# Mutational analysis of a minibinder against an Oscillibacter head-tail connector protein

The starting design is a helical, 70-residue minibinder that rests its first and third helices against a head-tail connector protein from Oscillibacter.

Target sequence: MAELTEERRKTLLAYCRIDEEDPDVSLVPGWYAASVAYMTGAGVSIPQDGTDRRALYDLCINYMVLDKYERRNMTITGPIVAENPAFRQTLNQLKLTEPVPELGTGSGG

Starting binder sequence: PSAKELKAIIRKKVLDFVNGEGDPDDFDWEEILSLLSQIPNLIEPDALLKRILSVMADARERYERRAAAQ

All structures and binding outcomes described here are predicted, and none has been measured. Binder residues R11, V14, L15, R51 and V55 surround target L96, which lies near the end of a helix. On one side, polar binder residues meet target E83, R88 and K95. On the other, the beginning of binder helix 3 follows the target loop from E98 to L103. Mutations always refer to the binder, and the parent is the best design at that point.

## I9M, E44Q and I52V

Binder I9, in helix 1, makes no lasting target contact. In helix 3, E44 packs against target V100 and I52 grazes target L96. The variant scores below the parent and is set aside. Q44 loses the V100 contact, while M9 stays free and V52 still grazes L96. The lost packing may contribute, although changes within the binder could also matter.

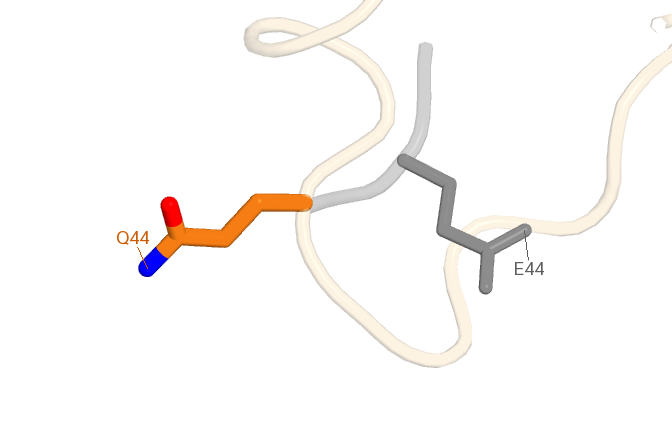
E44Q, with the old binder laid onto the new pose and no target residue near enough to draw; close-ups show old side chains in gray, new ones in orange and target residues in blue. These views use one predicted model apiece and draw its polar contacts as dashes; a bond that most other predictions lack is treated as absent in the text.

## K7H, E44I and S54W

S54, in binder helix 3, hydrogen-bonds to target K95, E44 contacts target V100, and K7 has no regular partner. These mutations are predicted to destabilize the complex severely, and no reliable binding arrangement emerges. Tryptophan may be too bulky to replace a small hydroxyl-bearing residue beside K95, but its effect is not isolated.

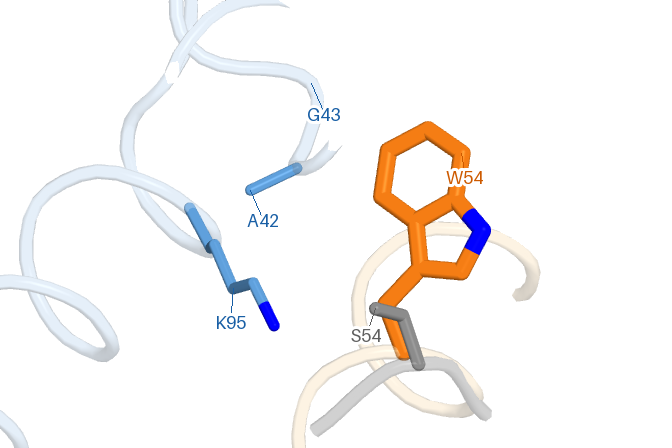
S54W with target A42, G43 and K95.

## V14T, A47I and L48M

V14, in binder helix 1, lies against target L96. In helix 3, A47 contacts target V100 and L48 brushes L96. This variant scores above the parent, and all three mutations are carried forward. T14, similar in shape to valine, retains the L96 contact. I47 only skims target V100 and P101, M48 has no persistent contact, and binder R51 stops packing against target K95 and L96. These contacts do not explain the gain.

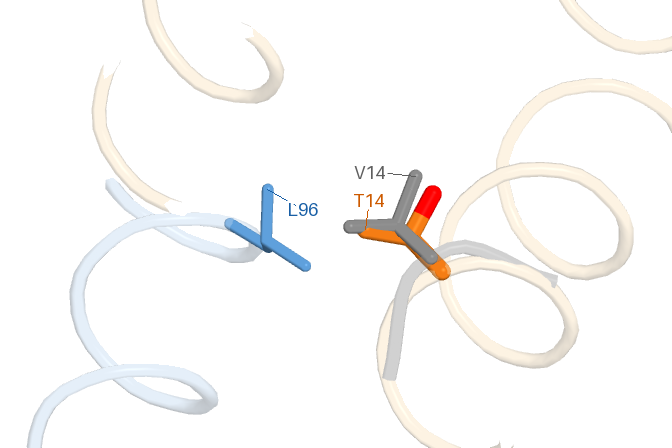
V14T beside target L96.

## E21A, I43V and R51Q

Binder loop residue E21 forms a salt bridge with target R88, and I43 contacts target L103. R51, in helix 3, hydrogen-bonds to the backbone of target E98 and P99. Predicted binding is greatly diminished. A21 and V43 lose their contacts. Q51 keeps the E98 bond and packs against target K95 and L96, but no longer bonds to P99. The added packing, including binder I52 against L96, apparently cannot make up for these losses.

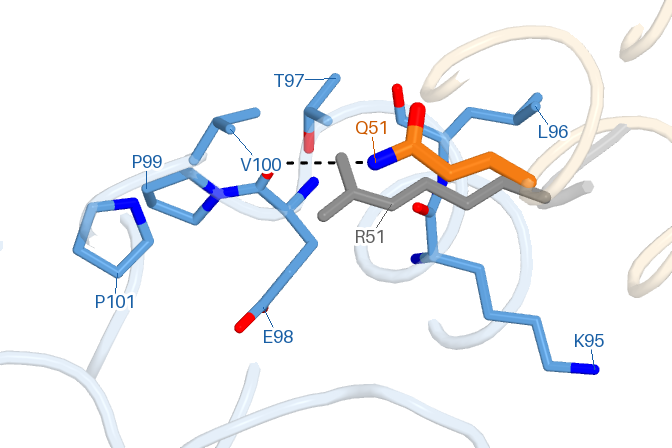
R51Q with target residues K95 through P101.

## V18S, E44Q and R51Y

V18, in binder helix 1, lightly contacts target R88 and N92, while E44 meets target V100 and R51 bonds to the target loop backbone. The variant scores far below the parent and cannot be placed with confidence. A plausible cause is that tyrosine cannot reproduce the multiple hydrogen-bond donors that arginine offers to backbone carbonyls.

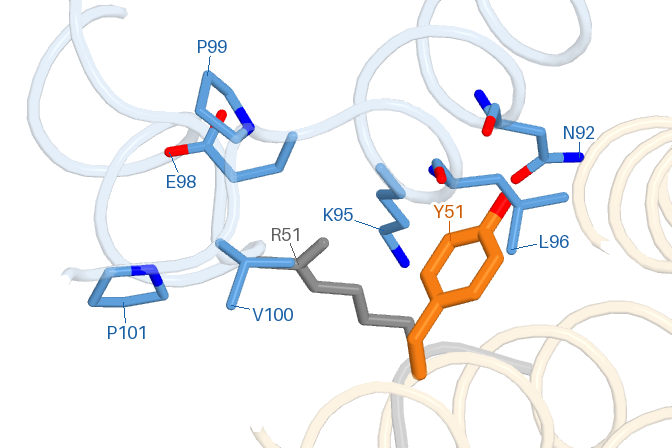
R51Y, with the variant laid onto the parent's pose, near target K95, L96, E98 and P99.

## V18H, I52Y and V55I

Binder V55 sits centrally in helix 3, against target N92, K95 and L96. V18 and I52 make glancing contacts with the same target helix. The combination is predicted to destabilize the complex strongly, leaving its geometry uncertain. All three side chains grow, which suggests crowding where the helices meet.

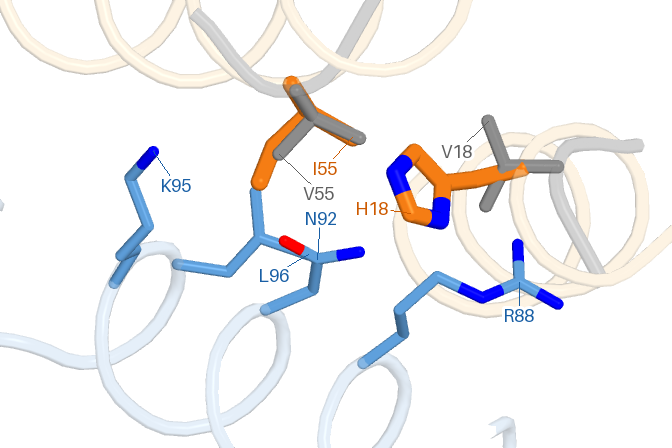
V55I and V18H with target R88, N92, K95 and L96.

## L15E, E21P and I43T

L15, in binder helix 1, packs against target N92, Q93 and L96. E21 pairs with target R88, and I43 touches target L103. The result falls far below the parent. E15 keeps only the L96 contact, and P21 and T43 disengage. Binder V55 also loses target N92, and binder D58 loses its salt bridge to target K95. A charge beside hydrophobic L96 is probably costly, as are the missing salt bridges.

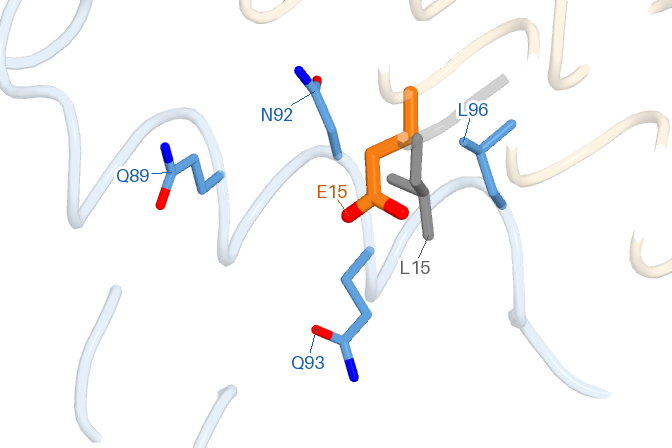
L15E with target Q89, N92, Q93 and L96.

## M48L, R51Q and S54D

Along binder helix 3, M48 lacks a consistent partner, R51 bonds to the backbone of target E98 and P99, and S54 bonds to target K95. Together the mutations are predicted to diminish binding sharply. L48 grazes target L96, D54 forms a salt bridge with K95, and target R88 pairs with binder D58 instead of E21. Q51 packs against L96 but makes neither backbone bond, suggesting that a new charge pair is a poor exchange for holding the loop.

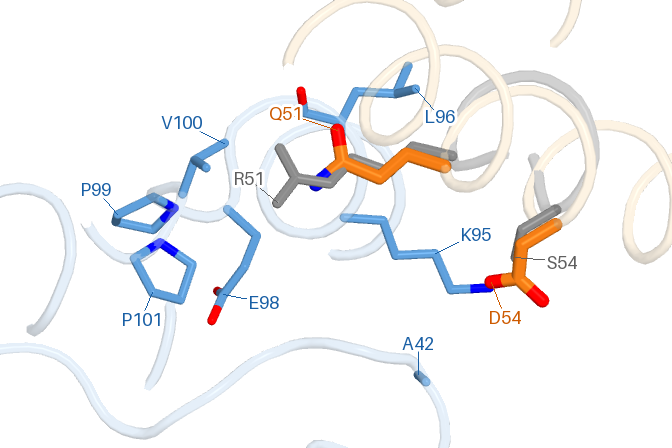
R51Q and S54D with target K95, L96 and E98 through P101.

## D58Y, R62W and R65K

Farther along binder helix 3, D58 and R65 form salt bridges with target K95 and E83, respectively. R62 lies against target R88 despite their like charges. A large destabilization is predicted, with no dependable model of the complex. Any relief of repulsion at position 62 may be outweighed by removing the D58 charge and crowding a polar surface with aromatic rings.

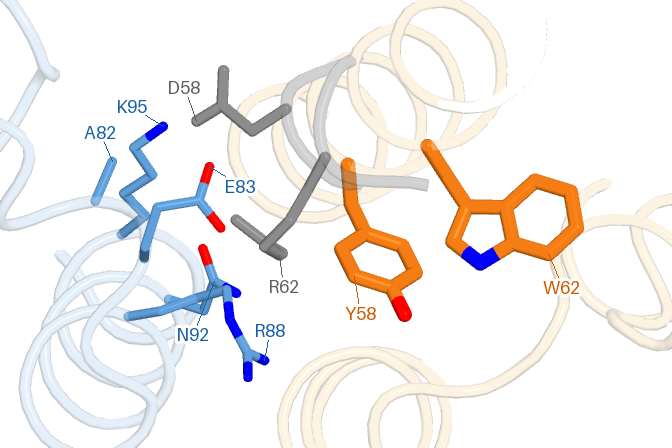
R62W and D58Y, with the variant laid onto the parent's pose, near target E83, R88, N92 and K95.

## E44R, I47A and S54D

Binder E44 contacts target V100, I47 skims target V100 and P101, and S54 bonds to target K95. This variant scores far below the parent, and its placement is unresolved, so contacts offer no explanation. Because the starting design accommodates A47, the charge changes at positions 44 and 54 are the likelier causes.

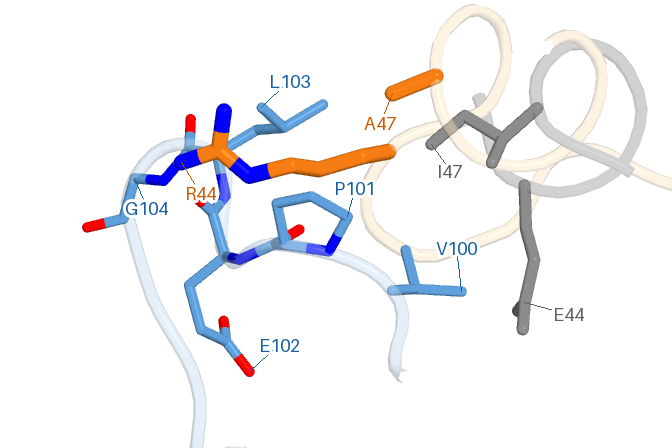
E44R and I47A, with the variant laid onto the parent's pose, beside target V100 through G104.

## R11Y, L15S and N19S

In binder helix 1, R11 packs against target L96 and T97 and hydrogen-bonds to the L96 backbone. L15 covers target N92, Q93 and L96, and N19 meets target Q89. Modelled binding is greatly diminished, and no trustworthy pose results. The two short serines probably strip away much of this helix's packing surface.

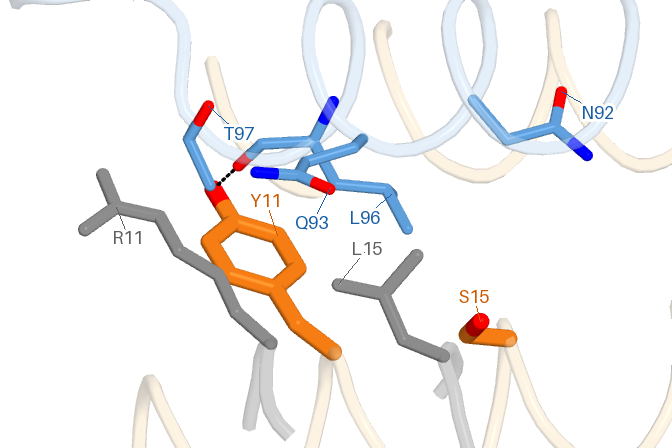
R11Y and L15S with target N92, Q93, L96 and T97.

## K7R, R11I and E44Q

Binder K7 has no stable contact, R11 engages target L96 and T97, and E44 rests against target V100. These mutations are predicted to boost binding, and the variant becomes the parent. R7 packs against V100 and forms a salt bridge with target E102. I11 preserves the packing of R11 without its hydrogen bond. Q44 keeps V100 and bonds to the backbone of target P101, against which binder I47 now packs. A fuller grip on the loop likely helps, although E44Q also appears in two rejected variants and cannot be credited alone.

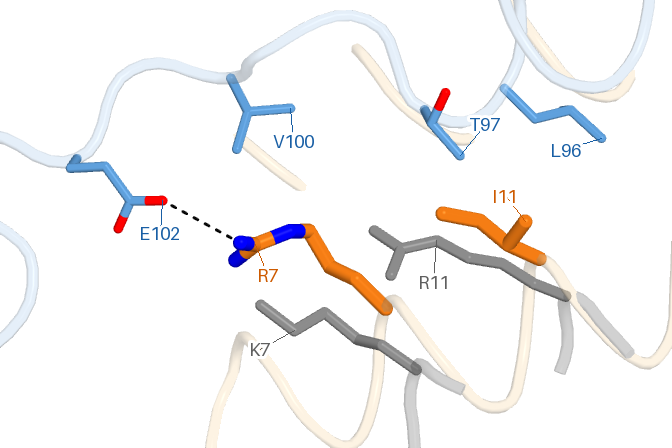
R11I and K7R with target L96, T97, V100 and E102.

## L15Y, Q44A and R65Y

Binder L15 contacts target N92, Q93 and L96, Q44 holds target V100 and P101, and R65 pairs with target E83. The variant scores below its parent, and the pose shifts. Y15 keeps the same partners, while Y65 trades the salt bridge for a hydrogen bond and packing against target P79, A82 and E83. A44 loses the P101 bond and only brushes V100, which binder R7 no longer packs against. The looser hold on the loop may outweigh the new aromatic contacts.

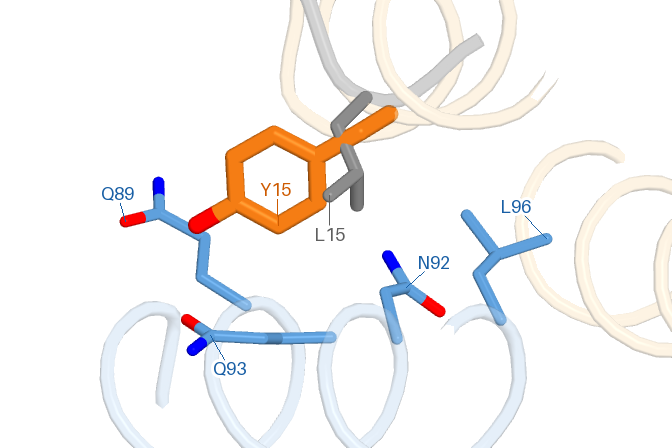
L15Y with target Q89, N92, Q93 and L96.

## I11S, P40S and L42S

Binder I11 packs against target L96 and T97. In the loop before helix 3, P40 grazes target T105 and L42 has no regular contact. Predicted binding is essentially unchanged, and the parent is retained. S11 hydrogen-bonds to the L96 backbone, S40 brushes target G109, S42 skims target G104 through G106, and binder I43 gains packing against target P101. These additions may offset the packing lost at position 11.

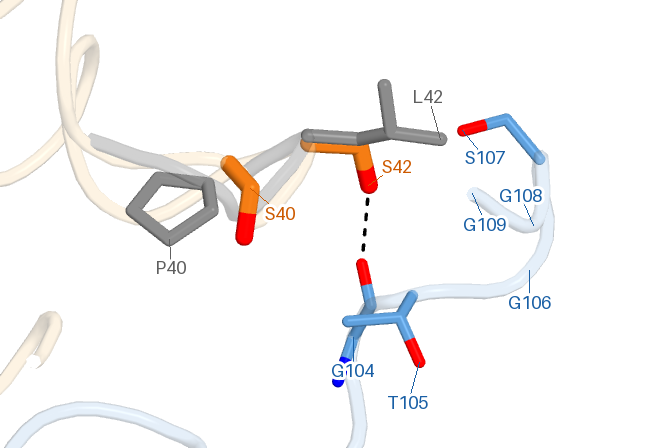
L42S and P40S with target G104 through G109.

## I11N, L42S and R51L

Binder I11 lies against target L96 and T97, L42 is unengaged, and R51 bonds to the backbone of target E98 and P99. The mutations are predicted to destabilize the complex greatly, and the binder finds no convincing position. Since L42S is tolerated in the preceding variant, suspicion falls on the other two, especially R51L, whose side chain cannot donate hydrogen bonds.

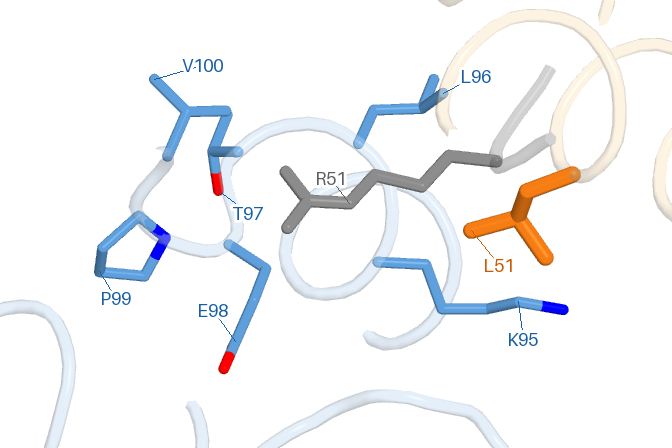
R51L, with the variant laid onto the parent's pose, beside target K95 through V100.

## I11V, L15Y and M48D

Binder I11 and L15 both pack around target L96, and M48 lightly touches target L96 and V100 in this parent. The variant scores far below the parent, with no well-defined interface. Y15 can still contact the target in an earlier variant, so aspartate near hydrophobic residues is a plausible additional liability, although I11V may contribute.

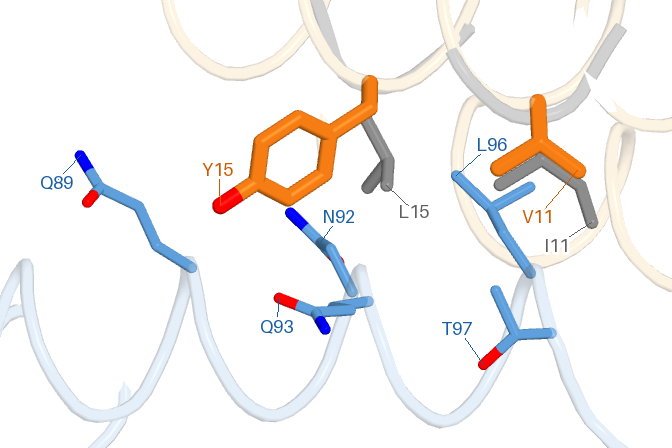
L15Y and I11V with target Q89, N92, Q93, L96 and T97.

## The final design and what the target favors

The best design combines V14T, A47I and L48M with K7R, R11I and E44Q. It scores far above the starting design, and its interface is predicted with confidence.

Final binder sequence: PSAKELRAIIIKKTLDFVNGEGDPDDFDWEEILSLLSQIPNLIQPDIMLKRILSVMADARERYERRAAAQ

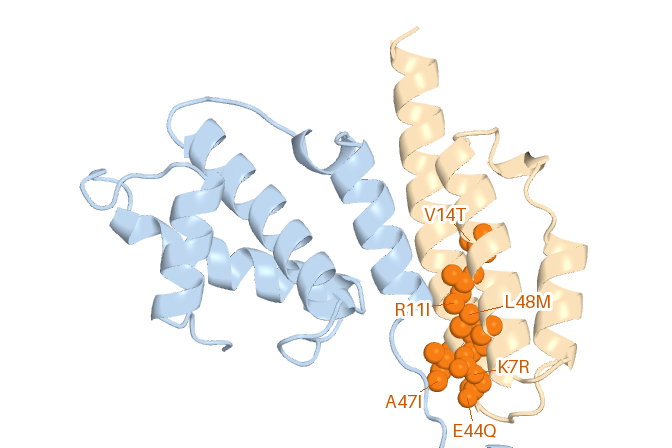
The final complex, with the target in pale blue, the binder in pale orange and side chains that differ from the start as orange spheres.

Because mutations arrive in groups, preferences at single positions are inferences. The predictions favor compact packing around target L96, with leucine at binder position 15, valine at 55 and a small branched residue at 14. Position 11 accepts either packing from isoleucine or a hydrogen bond from serine. Against the target loop, they favor arginine at 51 for the E98 and P99 backbone, since every variant replacing it scores far lower. Binder R7, Q44 and I47 extend that grip across target V100 through E102.

Along the target helix, the predictions favor complementary polar partners: binder S54 and D58 for target K95, binder E21 for target R88, and binder R65 for target E83. They disfavor combinations that put acidic residues beside target L96, shrink or enlarge binder L15, add bulk around binder positions 54 and 55, or remove these salt bridges.